# Side-chain swaps in a nanobody against a MerR HTH family protein

The target was a MerR HTH family regulatory protein from Actinomycetes.

Target sequence: MKRSLLTAEEQTVRAALTTVEDVERVVLGMTQRDAKTRESRDLLCSVIDRTLKATPPVRPAVAARVLGLTEKTVRHWAKEGVLTLKQATPDSPKRLDPERLHEVLHLVRDLRAAGQTRGLLDEVWRRLNDQALLDREDLQESLAQMRRGEGAVLVARDDA

Starting nanobody, numbered sequentially like the target: QVQLVESGGGVVQTGDSLMLSCTVSGHTYSIASVGWFRQTPRKQREFVAAIKLKFGNTIYGNSVKGRFTVSRDNAKNMVYLRMNSLKPEDTAVYFCAVLRGLLLLRSDPEEYDYWGQGTQVTVSS

The predicted pose of the binder on its target:
């Protein structure tokens, strides 16, 4: 594939995923439970769904650029089930489900921001199965305690 | 509009197993997740488990890891919570709740859109 076409495909996928992320951020901030707020959240969730469903299955080369991984690694992650393959017909090329790609992108970004560079596959897989998220929350509480000079056993509080 | 109905609660003995069901009606969402929470009269609502309906990935609260399993049957619009090795501290009202439009599983009850009315689970010594 020519470099400019691949770059354009990457930019198109990134724009769709950025739109989803922006709407997700708004939805997370909408905490009031009145009927008007609930209606608005429903509409925004529909935008997320339509945006992802309108995004074509993603070529592994494009997904590699989006994730900051090699195409070999992306294909390996797909074989391991971290990324979901889609195929329109038995004879067509396999491509990646954009909704799972978006979920995995969130996890990869979070792990990289936390300094994780080794064992990304295992850690992403753990988080897709979700036992690691609560371990991270526990770790963050312990780290916050250490920063405040509070090395004692954490006592559960209503502020949680 | 979404409606959630829990069922399967009851009185059991320590060490027993119990399966709760959550029926989700009024919509089908490929990206929605369902969470299970529990509450006692003197405590805030505690996260138990959650599952993404489309992909089936799960998250568990630390107090229930290895004992509880969340699963779903999308054809029946059902989510299940299998609770094994029950302890008296598992005694609570159990709620299911729906989180829409978010791709990552969440454990914060304030982020969930729609809630069931709850089902009582009581674990006797």
């Amino acid at each position: 594939m020519k470099r400019s076409l691949l770059t354009a495909e990457e930019q198109t996928v990134r724009a769709a995923l950025t739109t989803v992320e922006d709407v997700e951020r708004v939805v997370l901030g909408m905490t009031q439970r009145d009927a008007k707020t609930r209606e608005s959240r429903d509409l925004l969730c529909s935008v997320i769904d339509r945006t992802l469903k309108a995004t074509p299955p993603v070529r592994p080369a494009v997904a590699a650029r989006v994730l900051g991984l090699t195409e070999k690694t992306v294909r390996h992650w797909a074989k391991e089930g971290v990324l979901t393959l889609k195929q329109a017909t038995p004879d067509s090329p396999k491509r990646l489900d954009p909704e799972r790609l978006h979920e995995v992108l969130h996890l990869v970004r979070d792990l990289r921001a936390a300094g994780q560079t080794r064992g990304l596959l295992d850690e992403v897989w753990r988080r897709l199965n979700d036992q690691a998220l609560l371990d991270r929350e526990d770790l963050q509480e312990s780290l916050a305690q250490m920063r405040r000079g509070e090395g004692a056993v954490l006592v559960a509080r209503d502020d949680a | 509009q979404v409606q959630l109905v829990e069922s399967g609660g009851g009185v059991v003995q320590t060490g027993d197993s119990l399966m709760l069901s959550c029926t989700v009606s009024g919509h089908t969402y490929s990206i929605a997740s369902v969470g299970w929470f529990r509450q006692t009269p003197r405590k805030q609502r505690e996260f138990v488990a959650a599952i993404k309906l489309k992909f089936g990935n799960t998250i568990y609260g630390n107090s229930v890891k290895g004992r509880f399993t969340v699963s779903r049957d999308n054809a029946k619009n059902m989510v299940y919570l299998r609770m094994n090795s029950l302890k008296p501290e598992d005694t609570a009202v159990y709620f299911c709740a729906v989180l829409r439009g978010l791709l990552l599983l969440r454990s914060d009850p304030e982020e969930y859109d729609y809630w069931g009315q709850g089902t009582q689970v009581t674990v006797s010594s």

Every structure and outcome here reflects a computer prediction of the interface, not a laboratory measurement.

## 1. p.Tyr114Phe

The p.Tyr114Phe form of the binder was predicted to grip the target about as tightly as the starting design, which remained the baseline. In CDR3, Tyr114 had rested against target Arg38 and hydrogen-bonded to Asp42. Phenylalanine, lacking the hydroxyl, only grazed Asp42 in a shifted pose, so that hydrogen bond seemed dispensable.

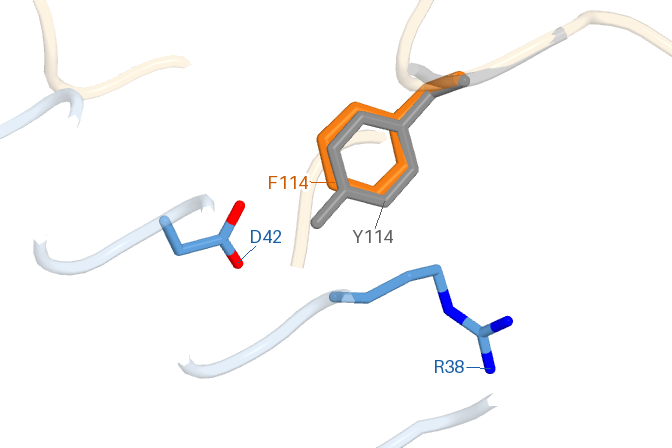
The p.Tyr114Phe swap beside target Arg38 and Asp42, with the old side chain gray, the new one orange and target residues blue. Throughout, dashed lines are the polar contacts of just the one model drawn; only those that persist from model to model count as bonds in the text.

## 2. p.Leu105Pro

The p.Leu105Pro swap likely disfavored complex formation and was dropped. Leu105 in CDR3 had only brushed target Asp130, yet the mutant had no reliable pose. So little contact could hardly explain the loss; proline may instead have distorted the loop's backbone.

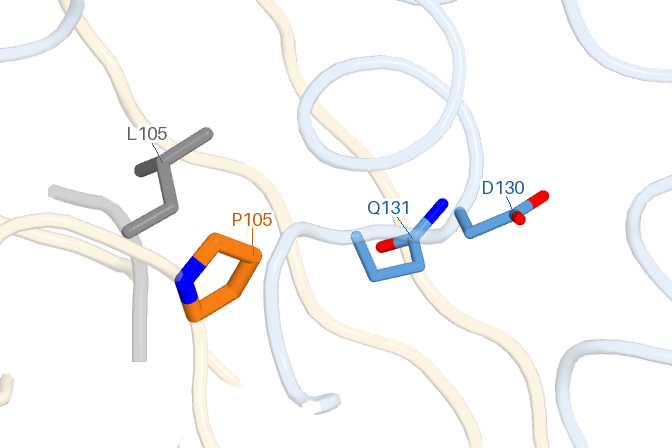
The p.Leu105Pro swap near target Asp130 and Gln131.

## 3. p.Thr58Ser

Versus the baseline, p.Thr58Ser was predicted to be the stronger binder, and it became the new baseline. Thr58 in CDR2 had lightly touched target Leu128, Asn129 and Asp130, while serine brushed only Asn129. Binder Phe55 gained packing against target Thr84, and binder Ile59 against Asn129. Removing a methyl group perhaps let these neighbors settle closer.

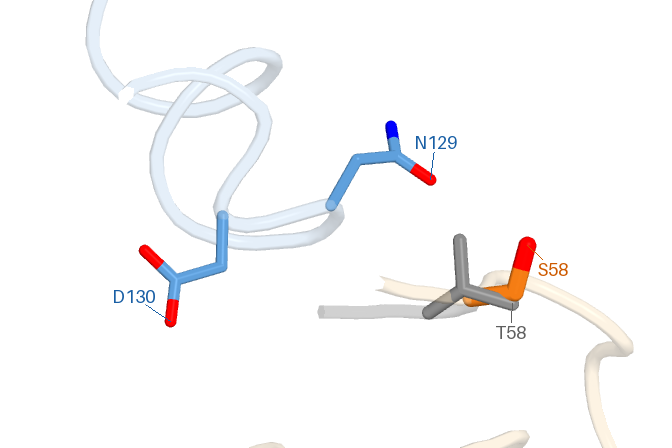
The p.Thr58Ser swap beside target Asn129 and Asp130.

## 4. p.Asn57Asp

The p.Asn57Asp mutant's predicted affinity sank below the baseline's. Asn57 in CDR2 had hydrogen-bonded to target Arg100 and the backbone of Leu128. In a shifted pose, aspartate formed a salt bridge with that arginine but lost the backbone bond and lay near the target's negative Glu103. A neutral amide, able to donate hydrogen bonds, probably suited this mixed environment better.

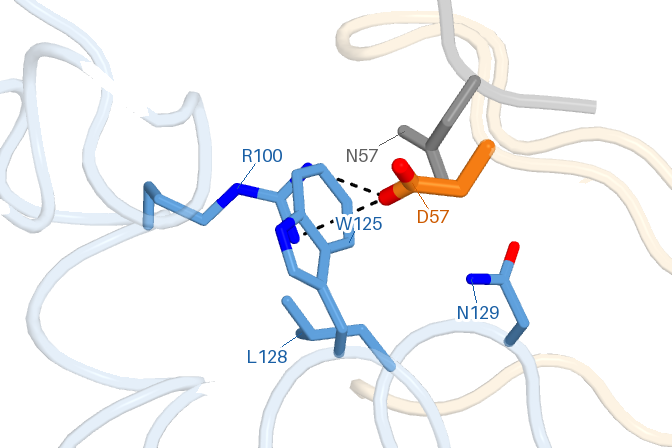
The p.Asn57Asp swap among target Arg100, Trp125, Leu128 and Asn129.

## 5. p.Phe55His

In the predictions, p.Phe55His appeared to compromise binding severely. Phe55 in CDR2 had lain across target Thr84, Asp97, Glu99 and Arg100. Histidine kept only the arginine, adding a hydrogen bond to it, while binder Ile59 lost its packing on target Asn129 and Asp130. The smaller, more polar ring presumably covered this surface less well.

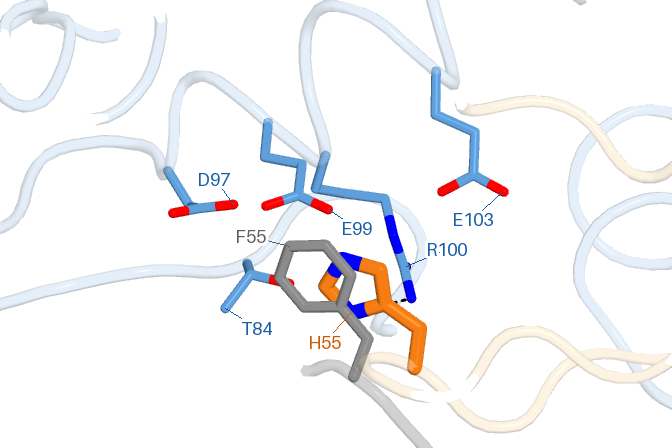
The p.Phe55His swap with target Thr84, Asp97, Glu99, Arg100 and Glu103.

## 6. p.Asn57Tyr/p.Asp113Asn

The p.Asn57Tyr/p.Asp113Asn form was expected to grip the target far less tightly, and no dependable pose emerged. Tyrosine put a bulky ring where Asn57 had bonded to target Arg100 and Leu128. In CDR3, asparagine removed the charge behind Asp113's salt bridge to target Arg41. Either swap, or both, could have been responsible.

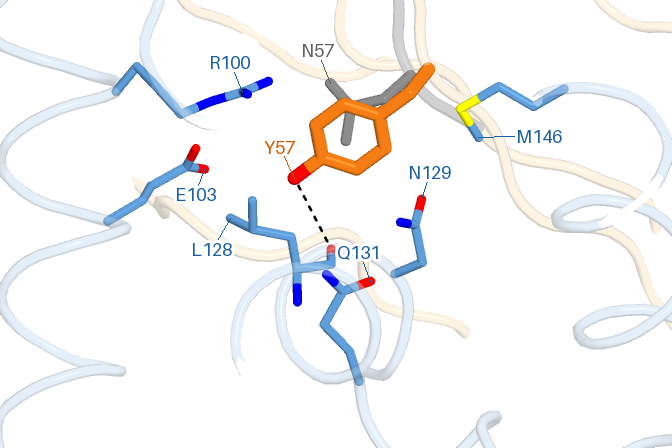
The p.Asn57Tyr swap with target Arg100, Glu103, Leu128, Asn129, Gln131 and Met146.

## 7. p.Lys54Asn

The p.Lys54Asn swap likely made complex formation less favorable. Lys54 in CDR2 had formed salt bridges with target Asp97 and Glu99, despite the target's positive Lys86 nearby. Asparagine managed only a hydrogen bond to Glu99, the pose moved, and binder residues 55, 57 and 59 each lost a contact. Attraction to the two acids had apparently outweighed the repulsion.

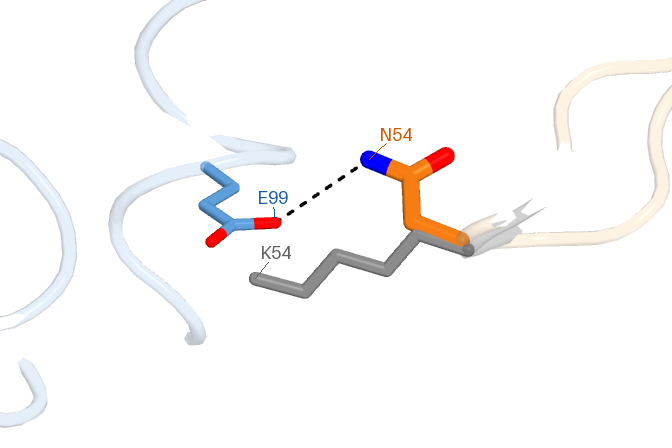
The p.Lys54Asn swap near target Glu99, with the old binder laid onto the new pose.

## 8. p.Tyr29Glu

Against the baseline, p.Tyr29Glu was predicted to be the weaker binder. Both side chains at this CDR1 position made only glancing contact with target Asp49 and Lys53, although the pose changed. The contacts offered no clear explanation; placing an acid near Asp49 may have contributed.

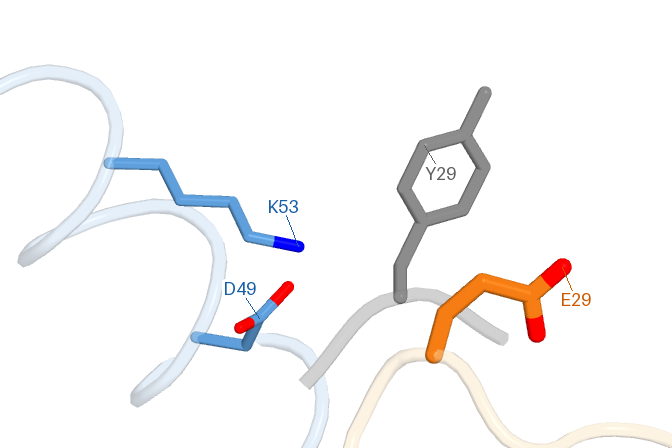
The p.Tyr29Glu swap near target Asp49 and Lys53.

## 9. p.Ser107Tyr

The p.Ser107Tyr mutant's computed affinity fell far below the baseline's. Ser107 in CDR3 had no consistent target contact, whereas tyrosine packed against target Leu134. The pose shifted, adding contacts elsewhere but breaking the hydrogen bond from binder Tyr112's backbone to target Arg33. These changes did not readily explain so large a drop, and they showed that extra contacts need not help.

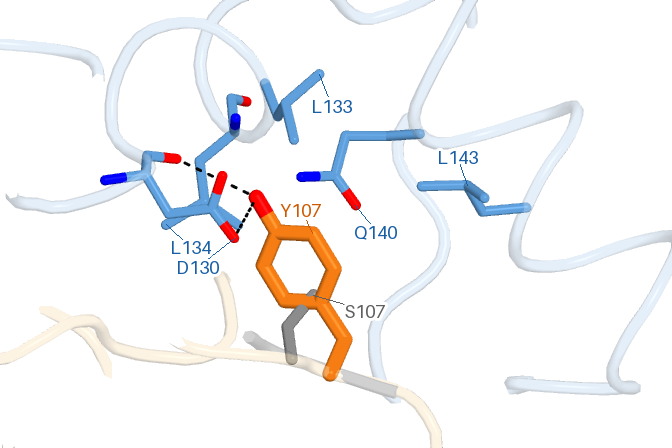
The p.Ser107Tyr swap with target Asp130, Leu133, Leu134, Gln140 and Leu143.

## 10. p.Phe55Asp

As modelled, p.Phe55Asp appeared to undermine binding badly, leaving no trustworthy pose. It removed the ring that had covered target Thr84, Asp97, Glu99 and Arg100, and introduced a negative charge near two acids. Together with the histidine mutant, this suggested a need for a broad, nonpolar side chain.

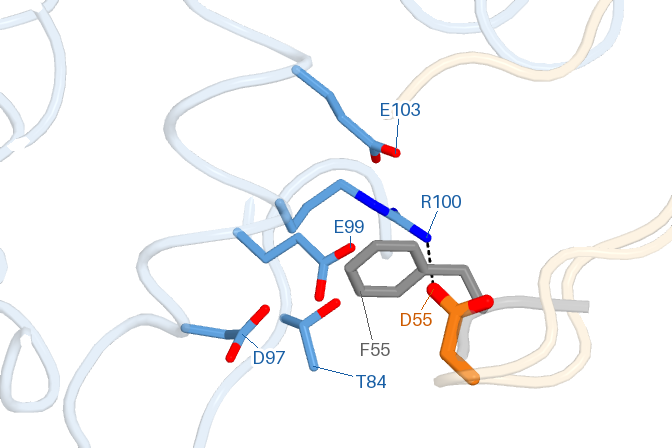
The p.Phe55Asp swap with target Thr84, Asp97, Glu99, Arg100 and Glu103.

## 11. p.Leu102Pro

The p.Leu102Pro form was predicted to hold the target much less tightly. In the baseline, this CDR3 leucine had nestled against target Val20, Leu52, Glu99, His102 and Glu103. Proline made no lasting contact, and the binder shifted. Lost hydrophobic reach and a constrained backbone were both plausible causes.

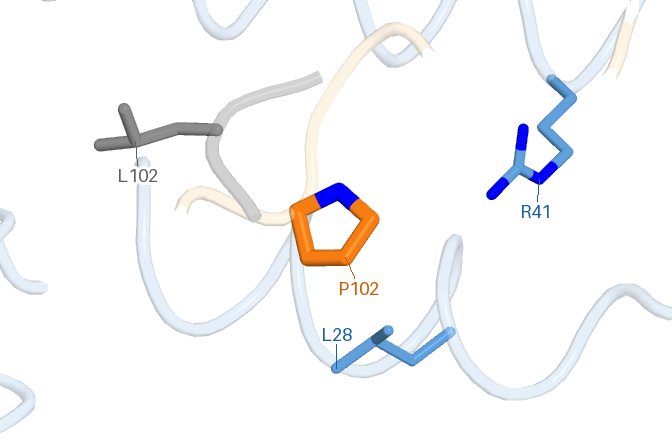
The p.Leu102Pro swap with target Leu28 and Arg41, the old binder laid onto the new pose.

## 12. p.Arg100Tyr

The p.Arg100Tyr swap likely disfavored complex formation strongly. The binder's Arg100, in CDR3, had formed a salt bridge with target Asp42 and leaned on Cys45. Tyrosine retained only the Cys45 contact, and in the altered pose binder Leu104 left target Leu107. A rigid ring may have fitted poorly here, so the lost charge was not necessarily the cause.

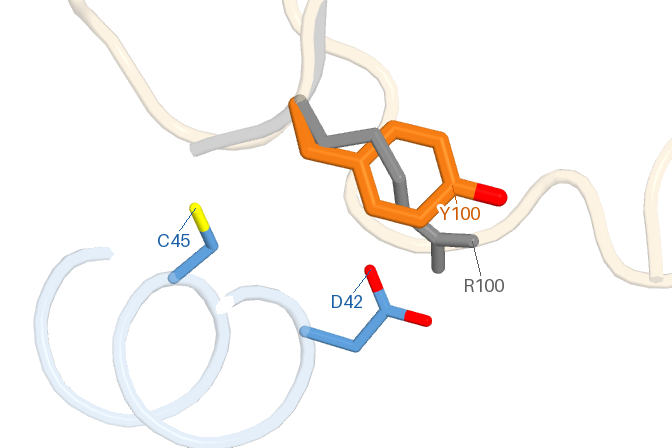
The p.Arg100Tyr swap beside target Asp42 and Cys45, with the old binder laid onto the new pose.

## 13. p.Lys52Arg

Compared with the baseline, p.Lys52Arg was predicted to be the stronger binder, and it was carried forward alongside Ser58. Lys52 in CDR2 had paired with target Glu103 alone, whereas arginine formed salt bridges with both Glu99 and Glu103. Its broad guanidinium group probably suited the two acids better. The pose shifted, and binder Tyr112's backbone bond to target Arg33 disappeared, so that bond was evidently not essential.

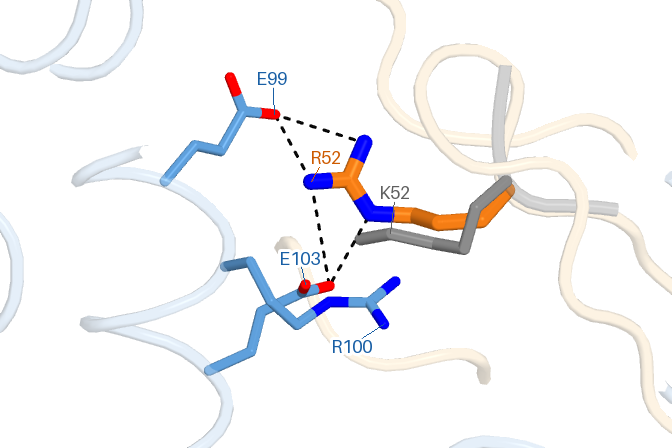
The p.Lys52Arg swap with target Glu99, Arg100 and Glu103.

## 14. p.Ser30Phe/p.Tyr114Ala

The p.Ser30Phe/p.Tyr114Ala mutant's expected affinity dropped far below the baseline's, with no credible pose. Ser30 in CDR1 had sat against target Cys45 and hydrogen-bonded to its backbone, which phenylalanine's side chain could not do. Alanine removed Tyr114's ring from target Arg38 and its hydroxyl from Asp42. The earlier p.Tyr114Phe result suggested that the hydroxyl mattered little, but crowding at 30 and ring loss at 114 could not be separated.

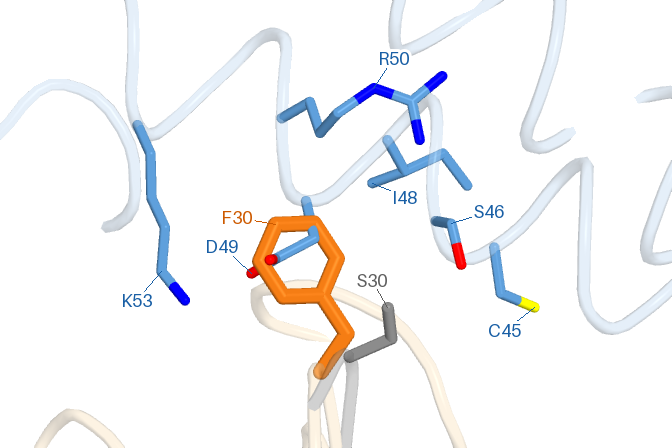
The p.Ser30Phe swap, laid onto the earlier design's pose, with target Cys45, Ser46, Ile48, Asp49, Arg50 and Lys53.

## 15. p.Arg100Gln/p.Leu102Phe

In the predictions, p.Arg100Gln/p.Leu102Phe appeared to boost binding, and this mutant became the baseline. Binder Gln100 kept the contact with target Cys45 but gave up the salt bridge to Asp42. Binder Leu102 had by now been packing against target Glu24, Val27 and Leu28; phenylalanine reached Glu24, Leu28 and His106. As the pose adjusted, binder Tyr29 settled on target Cys45 and Asp49, and binder Ser30 hydrogen-bonded to target Glu99. The ring may have bridged the target's helices better, but neither swap was tested alone.

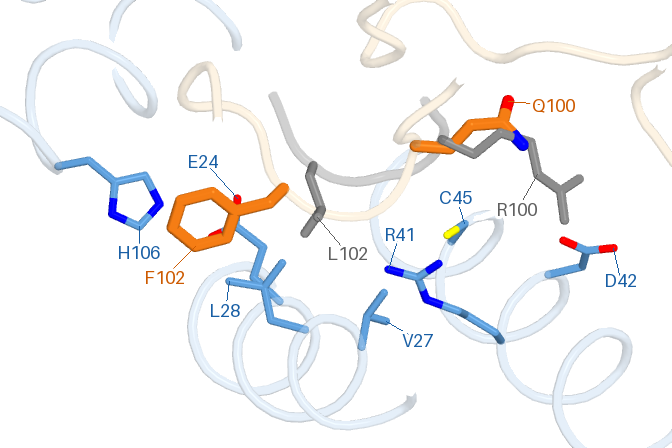
The p.Arg100Gln/p.Leu102Phe swaps with target Glu24, Val27, Leu28, Arg41, Asp42, Cys45 and His106.

## 16. p.Ile31Gly

The p.Ile31Gly form was predicted to grip the target far less tightly and was discarded. Ile31 in CDR1 had packed against target Ile48, Asp49 and Glu99, while glycine scarcely reached Glu99. Binder Gln100 also lost target Cys45, and the backbones of binder Ser58 and Tyr60 lost hydrogen bonds to target Asn129 and Asp130. Removing the branched side chain probably left a gap and loosened the loop.

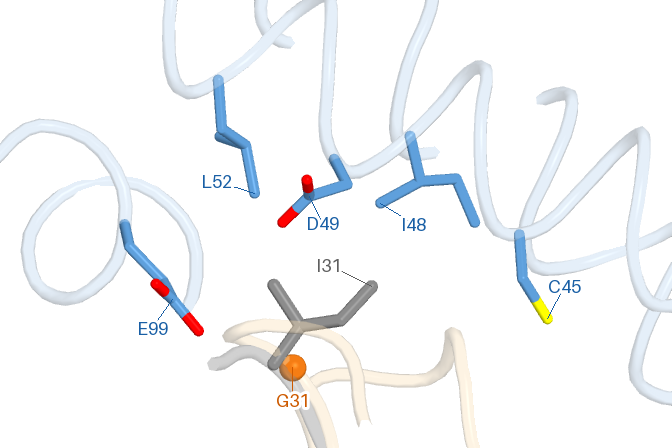
The p.Ile31Gly swap with target Cys45, Ile48, Asp49, Leu52 and Glu99.

## What the target wanted from a binder

The best design was p.Lys52Arg/p.Thr58Ser/p.Arg100Gln/p.Leu102Phe, predicted to bind far better than the starting nanobody, with a confidently modelled interface.

Final sequence: QVQLVESGGGVVQTGDSLMLSCTVSGHTYSIASVGWFRQTPRKQREFVAAIRLKFGNSIYGNSVKGRFTVSRDNAKNMVYLRMNSLKPEDTAVYFCAVLQGFLLLRSDPEEYDYWGQGTQVTVSS

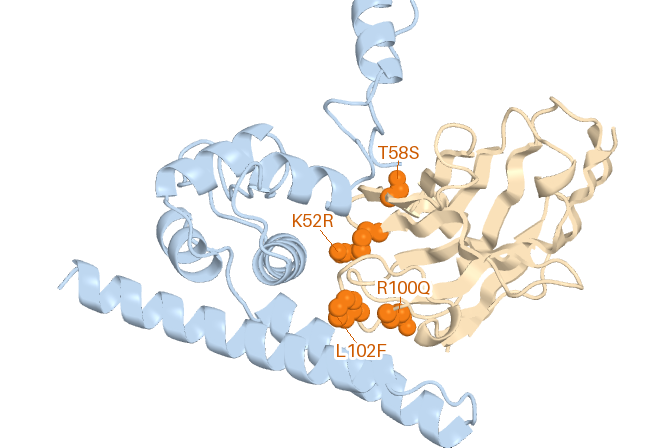
The whole final complex, with the target pale blue, the binder pale orange and side chains differing from the start shown as orange spheres.

In CDR2, the predictions favored positive side chains, Arg52 and Lys54, facing the target's acidic Asp97, Glu99 and Glu103. They also favored a nonpolar ring at binder position 55, a neutral amide at 57 and a small serine at 58 beside the target's 128–130 loop.

In CDR1, they favored hydrophobic Ile31 against target Ile48, and tyrosine over glutamate at 29. In CDR3, they favored a large hydrophobic side chain at 102, with Phe102 and Gln100 supported only as a pair. Tyrosine and phenylalanine served about equally at 114. Binder Asp113 kept its salt bridge to target Arg41, though its contribution was never isolated.

The predictions disfavored acids at binder positions 29, 55 and 57, histidine at 55, and asparagine in place of Lys54. They also argued against proline at 102 or 105, tyrosine at 100 or 107, and glycine at 31.